Client: My target is a MmcQ/YjbR family DNA-binding protein from Bacteroidota: MAGLTIIEAETCFSKNDLVINHSTILSLFLNLYQMDIETFRDYCLSLPGTTEGMKWDHLCFMIEEKIFVILAIDDGNRFSTKCSPEEFDELTARDGIKQAYHLAKRQWVQIENLDVLNDIELKKRVATSRALVLSKLPKKIQAKYV

The starting antibody Fv is: VH: QVQLQESGPGLVKPSETLSLTCTVSGFSSILYSDHWVRQAPGKGLEWLGVIKDSGRTRYNTPFTSRLTISVDTSKNQFSLKLSSVTAADTAVYYCARLDEDGSMHWGQGTLVTVSS VL: EIVLTQSPDFQSVTPKEKVTITCRASQSIIFSLHWYQQKPDQSPKLLIKHASELESGIPSRFSGSGSGTDFTLTINSLEAEDAATYYCQQRFSGRRTFGQGTKLEIK

The predicted pose of the binder on its target:
Amino acid sequence: MAGLTIIEAETCFSKNDLVINHSTILSLFLNLYQMDIETFRDYCLSLPGTTEGMKWDHLCFMIEEKIFVILAIDDGNRFSTKCSPEEFDELTARDGIKQAYHLAKRQWVQIENLDVLNDIELKKRVATSRALVLSKLPKKIQAKYV
Amino acid sequence: QVQLQESGPGLVKPSETLSLTCTVSGFSSILYSDHWVRQAPGKGLEWLGVIKDSGRTRYNTPFTSRLTISVDTSKNQFSLKLSSVTAADTAVYYCARLDEDGSMHWGQGTLVTVSS
Amino acid sequence: EIVLTQSPDFQSVTPKEKVTITCRASQSIIFSLHWYQQKPDQSPKLLIKHASELESGIPSRFSGSGSGTDFTLTINSLEAEDAATYYCQQRFSGRRTFGQGTKLEIK
């Protein structure tokens, strides 16, 4: 059931001067439920050892100077994360997810924008990407983040 | 050693299309974006648009209906076309390339005058 | 559109002084703010990238600071060749914008 229908006309107001139509309420409601760039950034940085930097005008999140998220802030907030080979085919079969441009084949996916995945799934992709990147580092380095 | 050079007509008639080409040399990375910026006489810098190495473009809002940026990778060139020009489009036009480290490499600029 | 507002528009300065130029963004741009110097009849030259990173070959008397909406370019001991117009630029949005410029002249 779309909760937006419940709040549409009746909560908008009754009068011509202040009428916020159905489309306007929907737009405001969708804005409140979208993962915004600041929230996405805060989540990435909350993961231990994460640093950020700019590369190619993209906002990158790194662990031990290895990138695990690339966010194209200048291109619709398209972002890329590492994935396991086992999940690549499932991920890229979904609308809005494909092989990441110029990144290792079958190891990186590109997600069209911050709305393609719900927040739980999006956070899981970020955390998984960090874990995969970290797993390729020497065990001594990995131990810093237990 | 990165060099950018603008070329094209310095005089364009009103209502016609302004067309410029930027030739890039001495650049070896595949990760970059190509920009056009202009500066009207005595005024500030105005960003016009970008084309990325992927081919994706973004244009400054006032120019979305009139501006086209394109590439010719075989010639190491990118180009600007601005249609329906007026005297307000008289400016120095700069091409620039943004590299992967966030450094901007600029052409020397070319003055384009829009006049009858 | 992200609007960048510089202050001041113009400043007459004495050599050896510390000069501060500010840039305020109409919304947060995190640290995607860059500073350029432009001398008469020259192309812009990048000084500071990503708010605080000094570009290679730029004198250490230039520095940048800030994040979010408020940014500062500092020249710690002004030299005569620093007379120029300074621009901030944001690269946070797919549509980049420049500040209106700050002109520095030597007294």

Where do they meet?

Consultant: Mainly at target loops carrying Trp56, Asp57, Asp74, Asp75 and Tyr101, and a strand around Met54. Antibody residues take H: for heavy or L: for light, target residues have no prefix, and numbering is sequential along each chain. All structures and binding outcomes here are computed predictions, not measurements. Each step starts from the best design so far, called the reference.

Client: How does L:Arg96 to Tyr, in CDR-L3, rank against the reference?

Consultant: Far below it in predicted binding. The arginine lies against Asp74 and forms a salt bridge, which neutral tyrosine cannot do. That may explain the loss, but the variant has no reliable modelled placement.

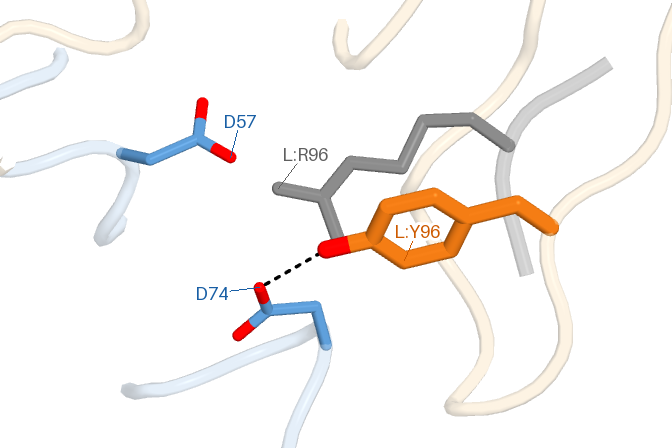
L:Arg96 to Tyr near Asp57 and Asp74, with the old side chain gray, the new one orange and target residues blue. These views use one predicted model apiece and draw its polar contacts as dashes; only those that persist from model to model count as bonds in the text.

Client: With L:Phe92 to Met, in the same loop, is the binder less sticky?

Consultant: No, it is predicted to be about equally sticky, so the reference stays. Both side chains touch Ile37 and Ile73, suggesting that either hydrophobic shape serves. A new backbone hydrogen bond with Asp74 brings no evident gain.

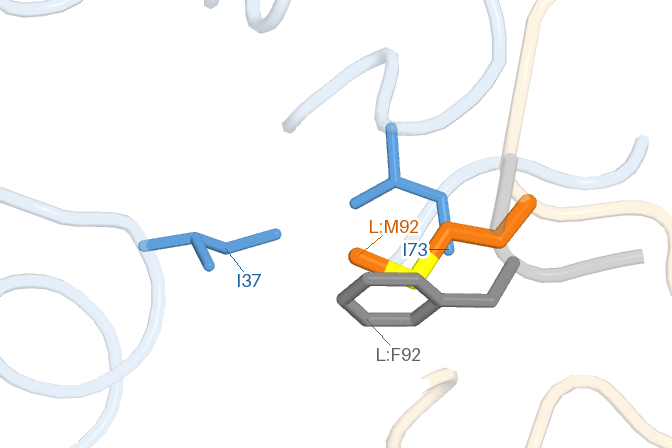
L:Phe92 to Met beside Ile37 and Ile73.

Client: Does binding rise after H:Lys52 to His, in CDR-H2?

Consultant: No, predicted binding falls sharply. Lysine pairs with Asp74, and the shorter, mostly neutral histidine probably cannot replace that salt bridge. Its own contacts are too uncertain to describe.

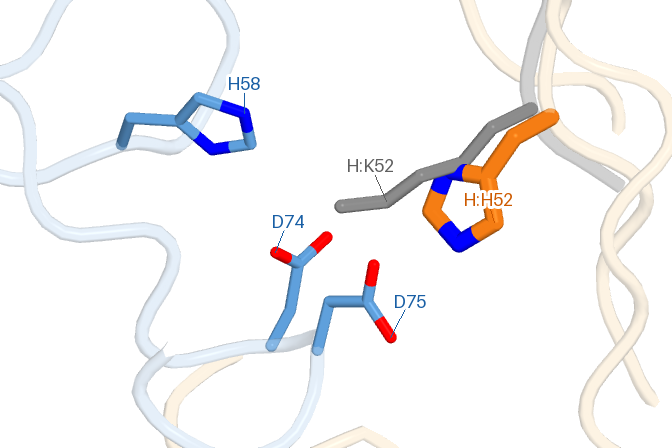
H:Lys52 to His with the target's His58, Asp74 and Asp75.

Client: Is binding enhanced by L:Arg91 to Asp, in CDR-L3?

Consultant: No, it is predicted to be greatly diminished. The arginine forms a salt bridge with Asp57, so reversing its charge plausibly turns attraction into repulsion, though no dependable structure confirms this.

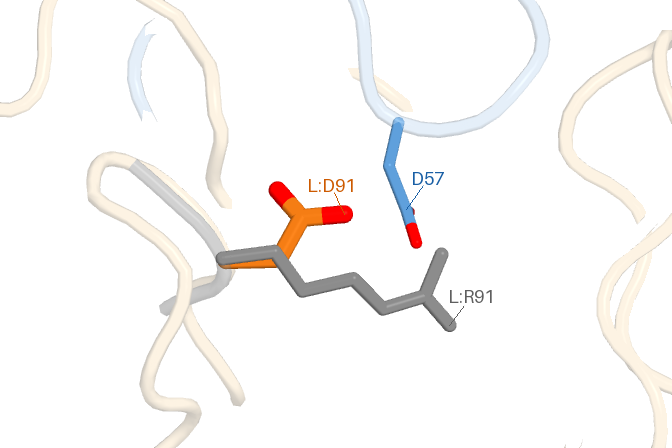
L:Arg91 to Asp beside Asp57.

Client: Where does H:Glu100 to Thr, in CDR-H3, rank?

Consultant: Below the reference, as computed. Both residues rest against Trp56 and share a backbone hydrogen bond with it, so these contacts leave the drop unexplained.

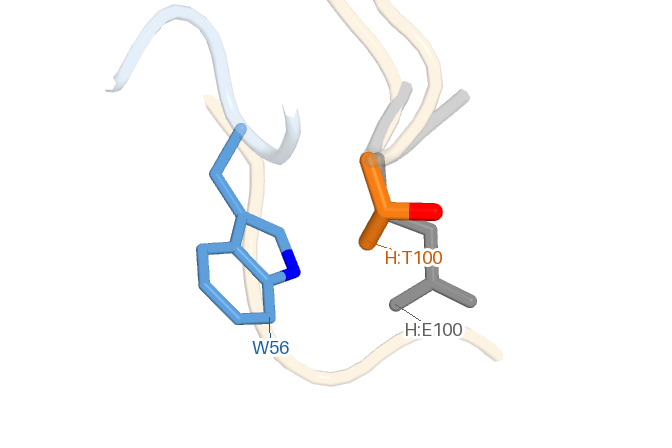
H:Glu100 to Thr beside Trp56.

Client: Does L:Arg96 to Lys make the binder less sticky?

Consultant: No, it is predicted to become stickier, and this is the new reference. Arginine bridges to Asp74 alone, whereas lysine reaches both Asp57 and Asp74. Its compact charged tip may fit better between the acids, outweighing a lost hydrogen bond from L:Ser28 to Glu38.

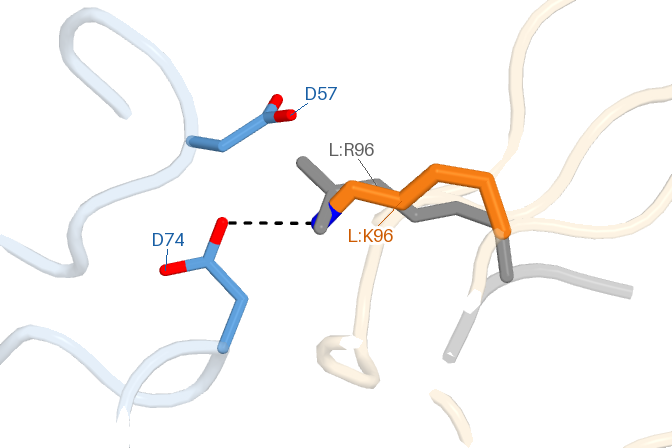
L:Arg96 to Lys with Asp57 and Asp74.

Client: Does binding rise with H:Lys52 to Phe plus H:Arg58 to Tyr, both in CDR-H2?

Consultant: No, it falls in the prediction. H:Tyr58 hydrogen-bonds to Asp75 and the Gly76 backbone, where arginine only grazes the loop. H:Phe52 lies against Asp74 and Asp75, but Asp74 loses its salt bridges to both H:Lys52 and L:Lys96. Those losses are the likely cause, although this step cannot separate the mutations.

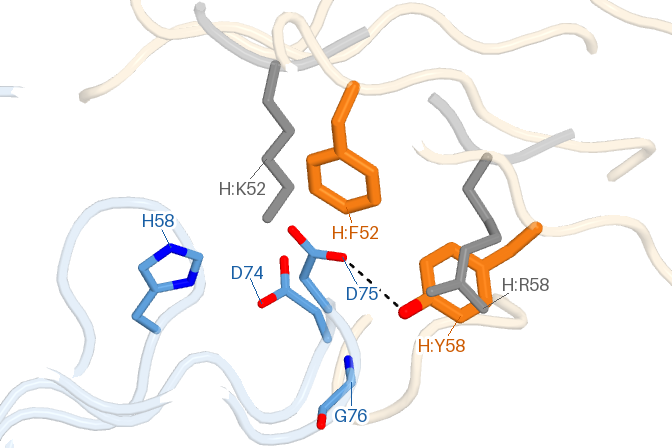
H:Lys52 to Phe and H:Arg58 to Tyr with the target's His58, Asp74, Asp75 and Gly76.

Client: Do H:Arg58 to Met and L:Gly94 to Leu together enhance binding?

Consultant: No, expected binding is diminished. Methionine finds no lasting contact, while leucine, in CDR-L3, presses against Asp74, which glycine only brushes. The L:Ser28 bond to Glu38 returns. A greasy group beside an acid may be costly, but either mutation could be responsible.

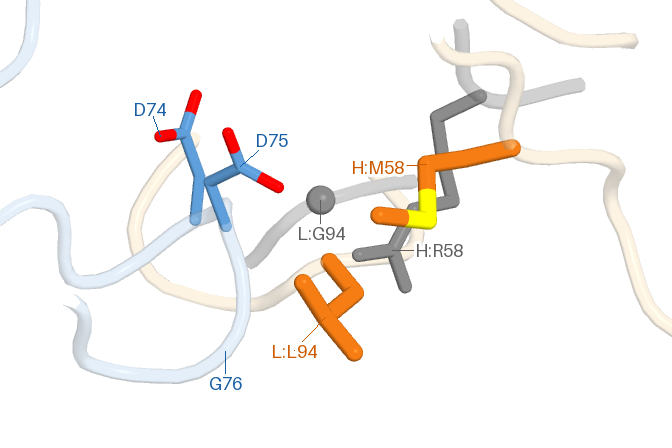
L:Gly94 to Leu and H:Arg58 to Met near Asp74, Asp75 and Gly76.

Client: How should I rank H:Arg56 to Lys combined with L:Phe31 to Tyr?

Consultant: Below the reference in modelled binding. In CDR-H2, lysine keeps the Asp75 salt bridge and stays near the like-charged Arg78, but loses arginine's packing against Asp75. In CDR-L1, tyrosine retains Glu52 and Met54 but gives up Gly53 and Leu59. Looser packing at either site could account for it.

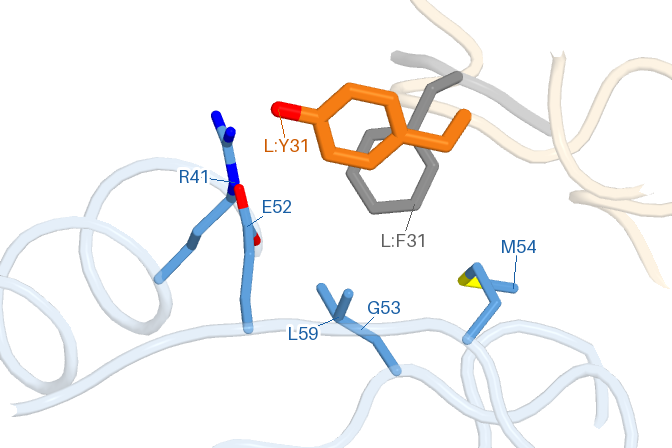
L:Phe31 to Tyr with Arg41, Glu52, Gly53, Met54 and Leu59.

Client: Is the binder less sticky with H:Leu31 to Glu, in CDR-H1?

Consultant: No, about as sticky by prediction, so leucine stays. Glutamate keeps the Trp56 contact and adds a hydrogen bond to it, while H:Glu100 gains a salt bridge with Lys55. The cost of partly burying a charge may offset these gains.

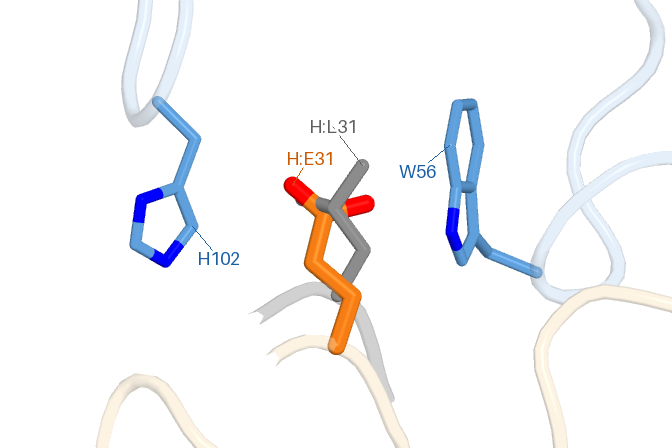
H:Leu31 to Glu near Trp56 and His102.

Client: Does binding rise after H:Leu31 to Tyr with H:Ser54 to Thr?

Consultant: Yes, predicted binding rises, and both join the reference. Tyrosine spans Trp56 and His102, where leucine touches only Trp56. Threonine, in CDR-H2, sits against Tyr101 as serine does. H:Glu100 also gains packing against Lys55 and a hydrogen bond to Trp56. The ring's wider reach may help, but neither mutation is assessed alone.

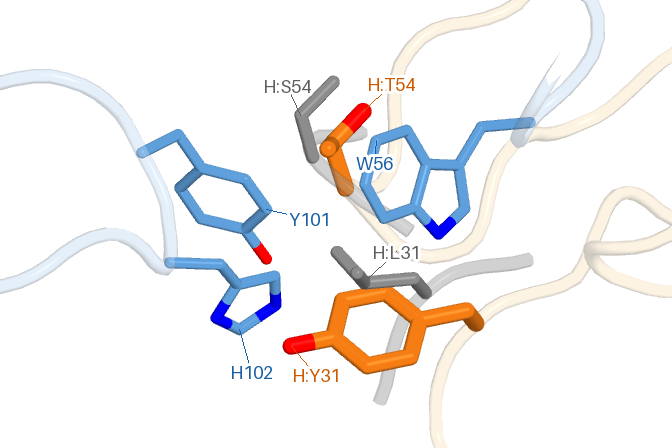
H:Leu31 to Tyr and H:Ser54 to Thr with Trp56, Tyr101 and His102.

Client: Is binding enhanced by H:Lys52 to Tyr?

Consultant: No, computed binding is greatly diminished. Tyrosine touches Asp74 and Asp75 and hydrogen-bonds to the Asp74 backbone, yet both lysine salt bridges to Asp74 disappear, as does one between H:Asp101 and Lys55. New contacts elsewhere with His102 apparently cannot compensate.

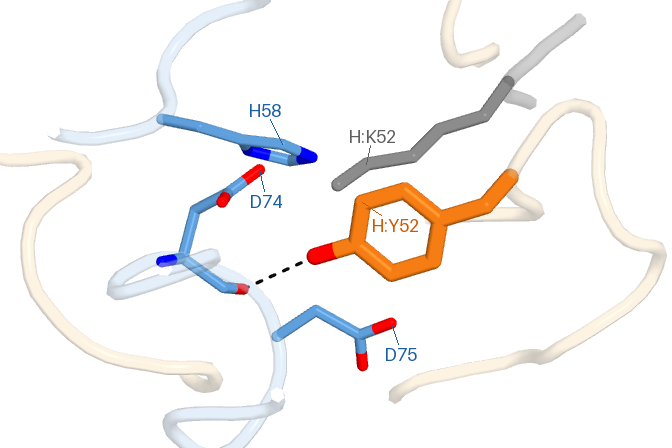
H:Lys52 to Tyr with the target's His58, Asp74 and Asp75.

Client: How does H:Glu100 to Asp rank?

Consultant: The prediction puts it below the reference. Aspartate keeps the packing and backbone bond with Trp56, but loses the other hydrogen bond and the Lys55 contacts. Salt bridges from H:Asp101 to Lys55 and H:Arg58 to Asp75 also go. With charge unchanged, length seems to matter, which would fit the threonine result too.

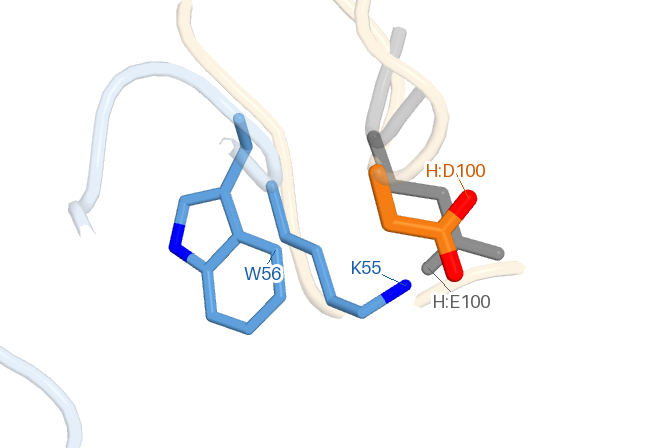
H:Glu100 to Asp beside Lys55 and Trp56.

Client: With H:Arg58 to Tyr alone, does the binder become less sticky?

Consultant: No, it is modelled as stickier and becomes the reference. Tyrosine trades a salt bridge with Asp75 for a hydrogen bond and packing there. H:Lys52 settles against Asp75 and H:Ile30 against His102, though H:Glu100 loses a hydrogen bond to Trp56. A closer fit probably helps. This also points to H:Phe52 as the liability in the earlier pair, although the backgrounds differ.

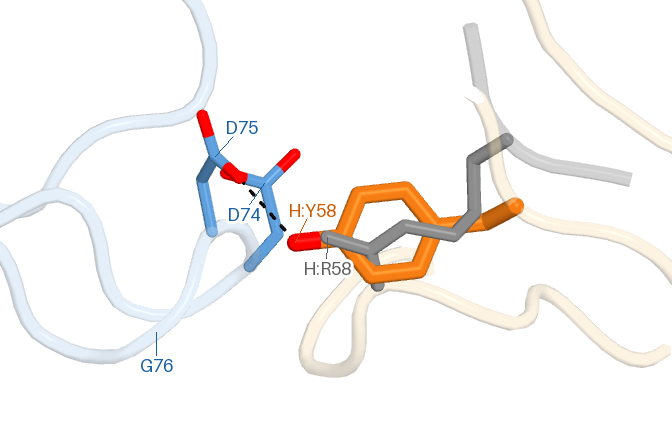
H:Arg58 to Tyr with Asp74, Asp75 and Gly76.

Client: Which design is best overall?

Consultant: The one carrying L:Arg96 to Lys, H:Leu31 to Tyr, H:Ser54 to Thr and H:Arg58 to Tyr. It has a confidently modelled interface and far better predicted binding than the start: VH: QVQLQESGPGLVKPSETLSLTCTVSGFSSIYYSDHWVRQAPGKGLEWLGVIKDTGRTYYNTPFTSRLTISVDTSKNQFSLKLSSVTAADTAVYYCARLDEDGSMHWGQGTLVTVSS VL: EIVLTQSPDFQSVTPKEKVTITCRASQSIIFSLHWYQQKPDQSPKLLIKHASELESGIPSRFSGSGSGTDFTLTINSLEAEDAATYYCQQRFSGRKTFGQGTKLEIK

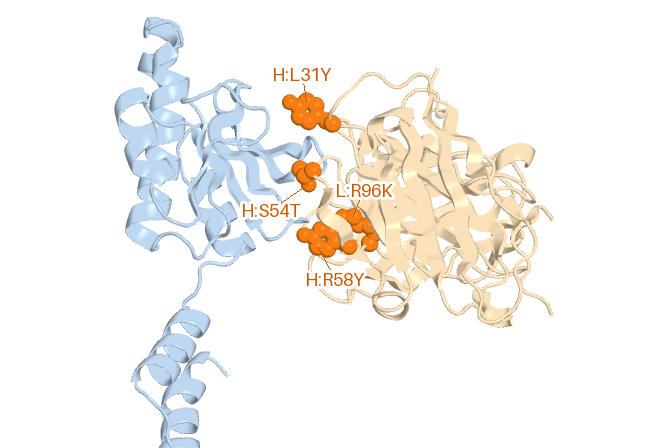
The final complex, with the target pale blue, the binder pale orange and side chains that differ from the start as orange spheres.

Client: So what does this target want from a binder?

Consultant: The predictions favor positive charges facing its acidic loops: lysines at H:52 and L:96 for Asp74, arginine at L:91 for Asp57, and probably arginine at H:56 for Asp75. They also favor glutamate at H:100, long enough to reach Lys55 while its backbone holds Trp56.

Around those charges, they favor tyrosine at H:58 against Asp75, and H:Tyr31 paired with H:Thr54 across Trp56, His102 and Tyr101. L:92 accepts phenylalanine or methionine. On less certain evidence from paired mutations, keep L:Phe31 against the Met54 strand and L:Gly94 beside Asp74. Avoid shortening H:Glu100 and, above all, replacing the positive partners of Asp74 with aromatic rings or that of Asp57 with an acid.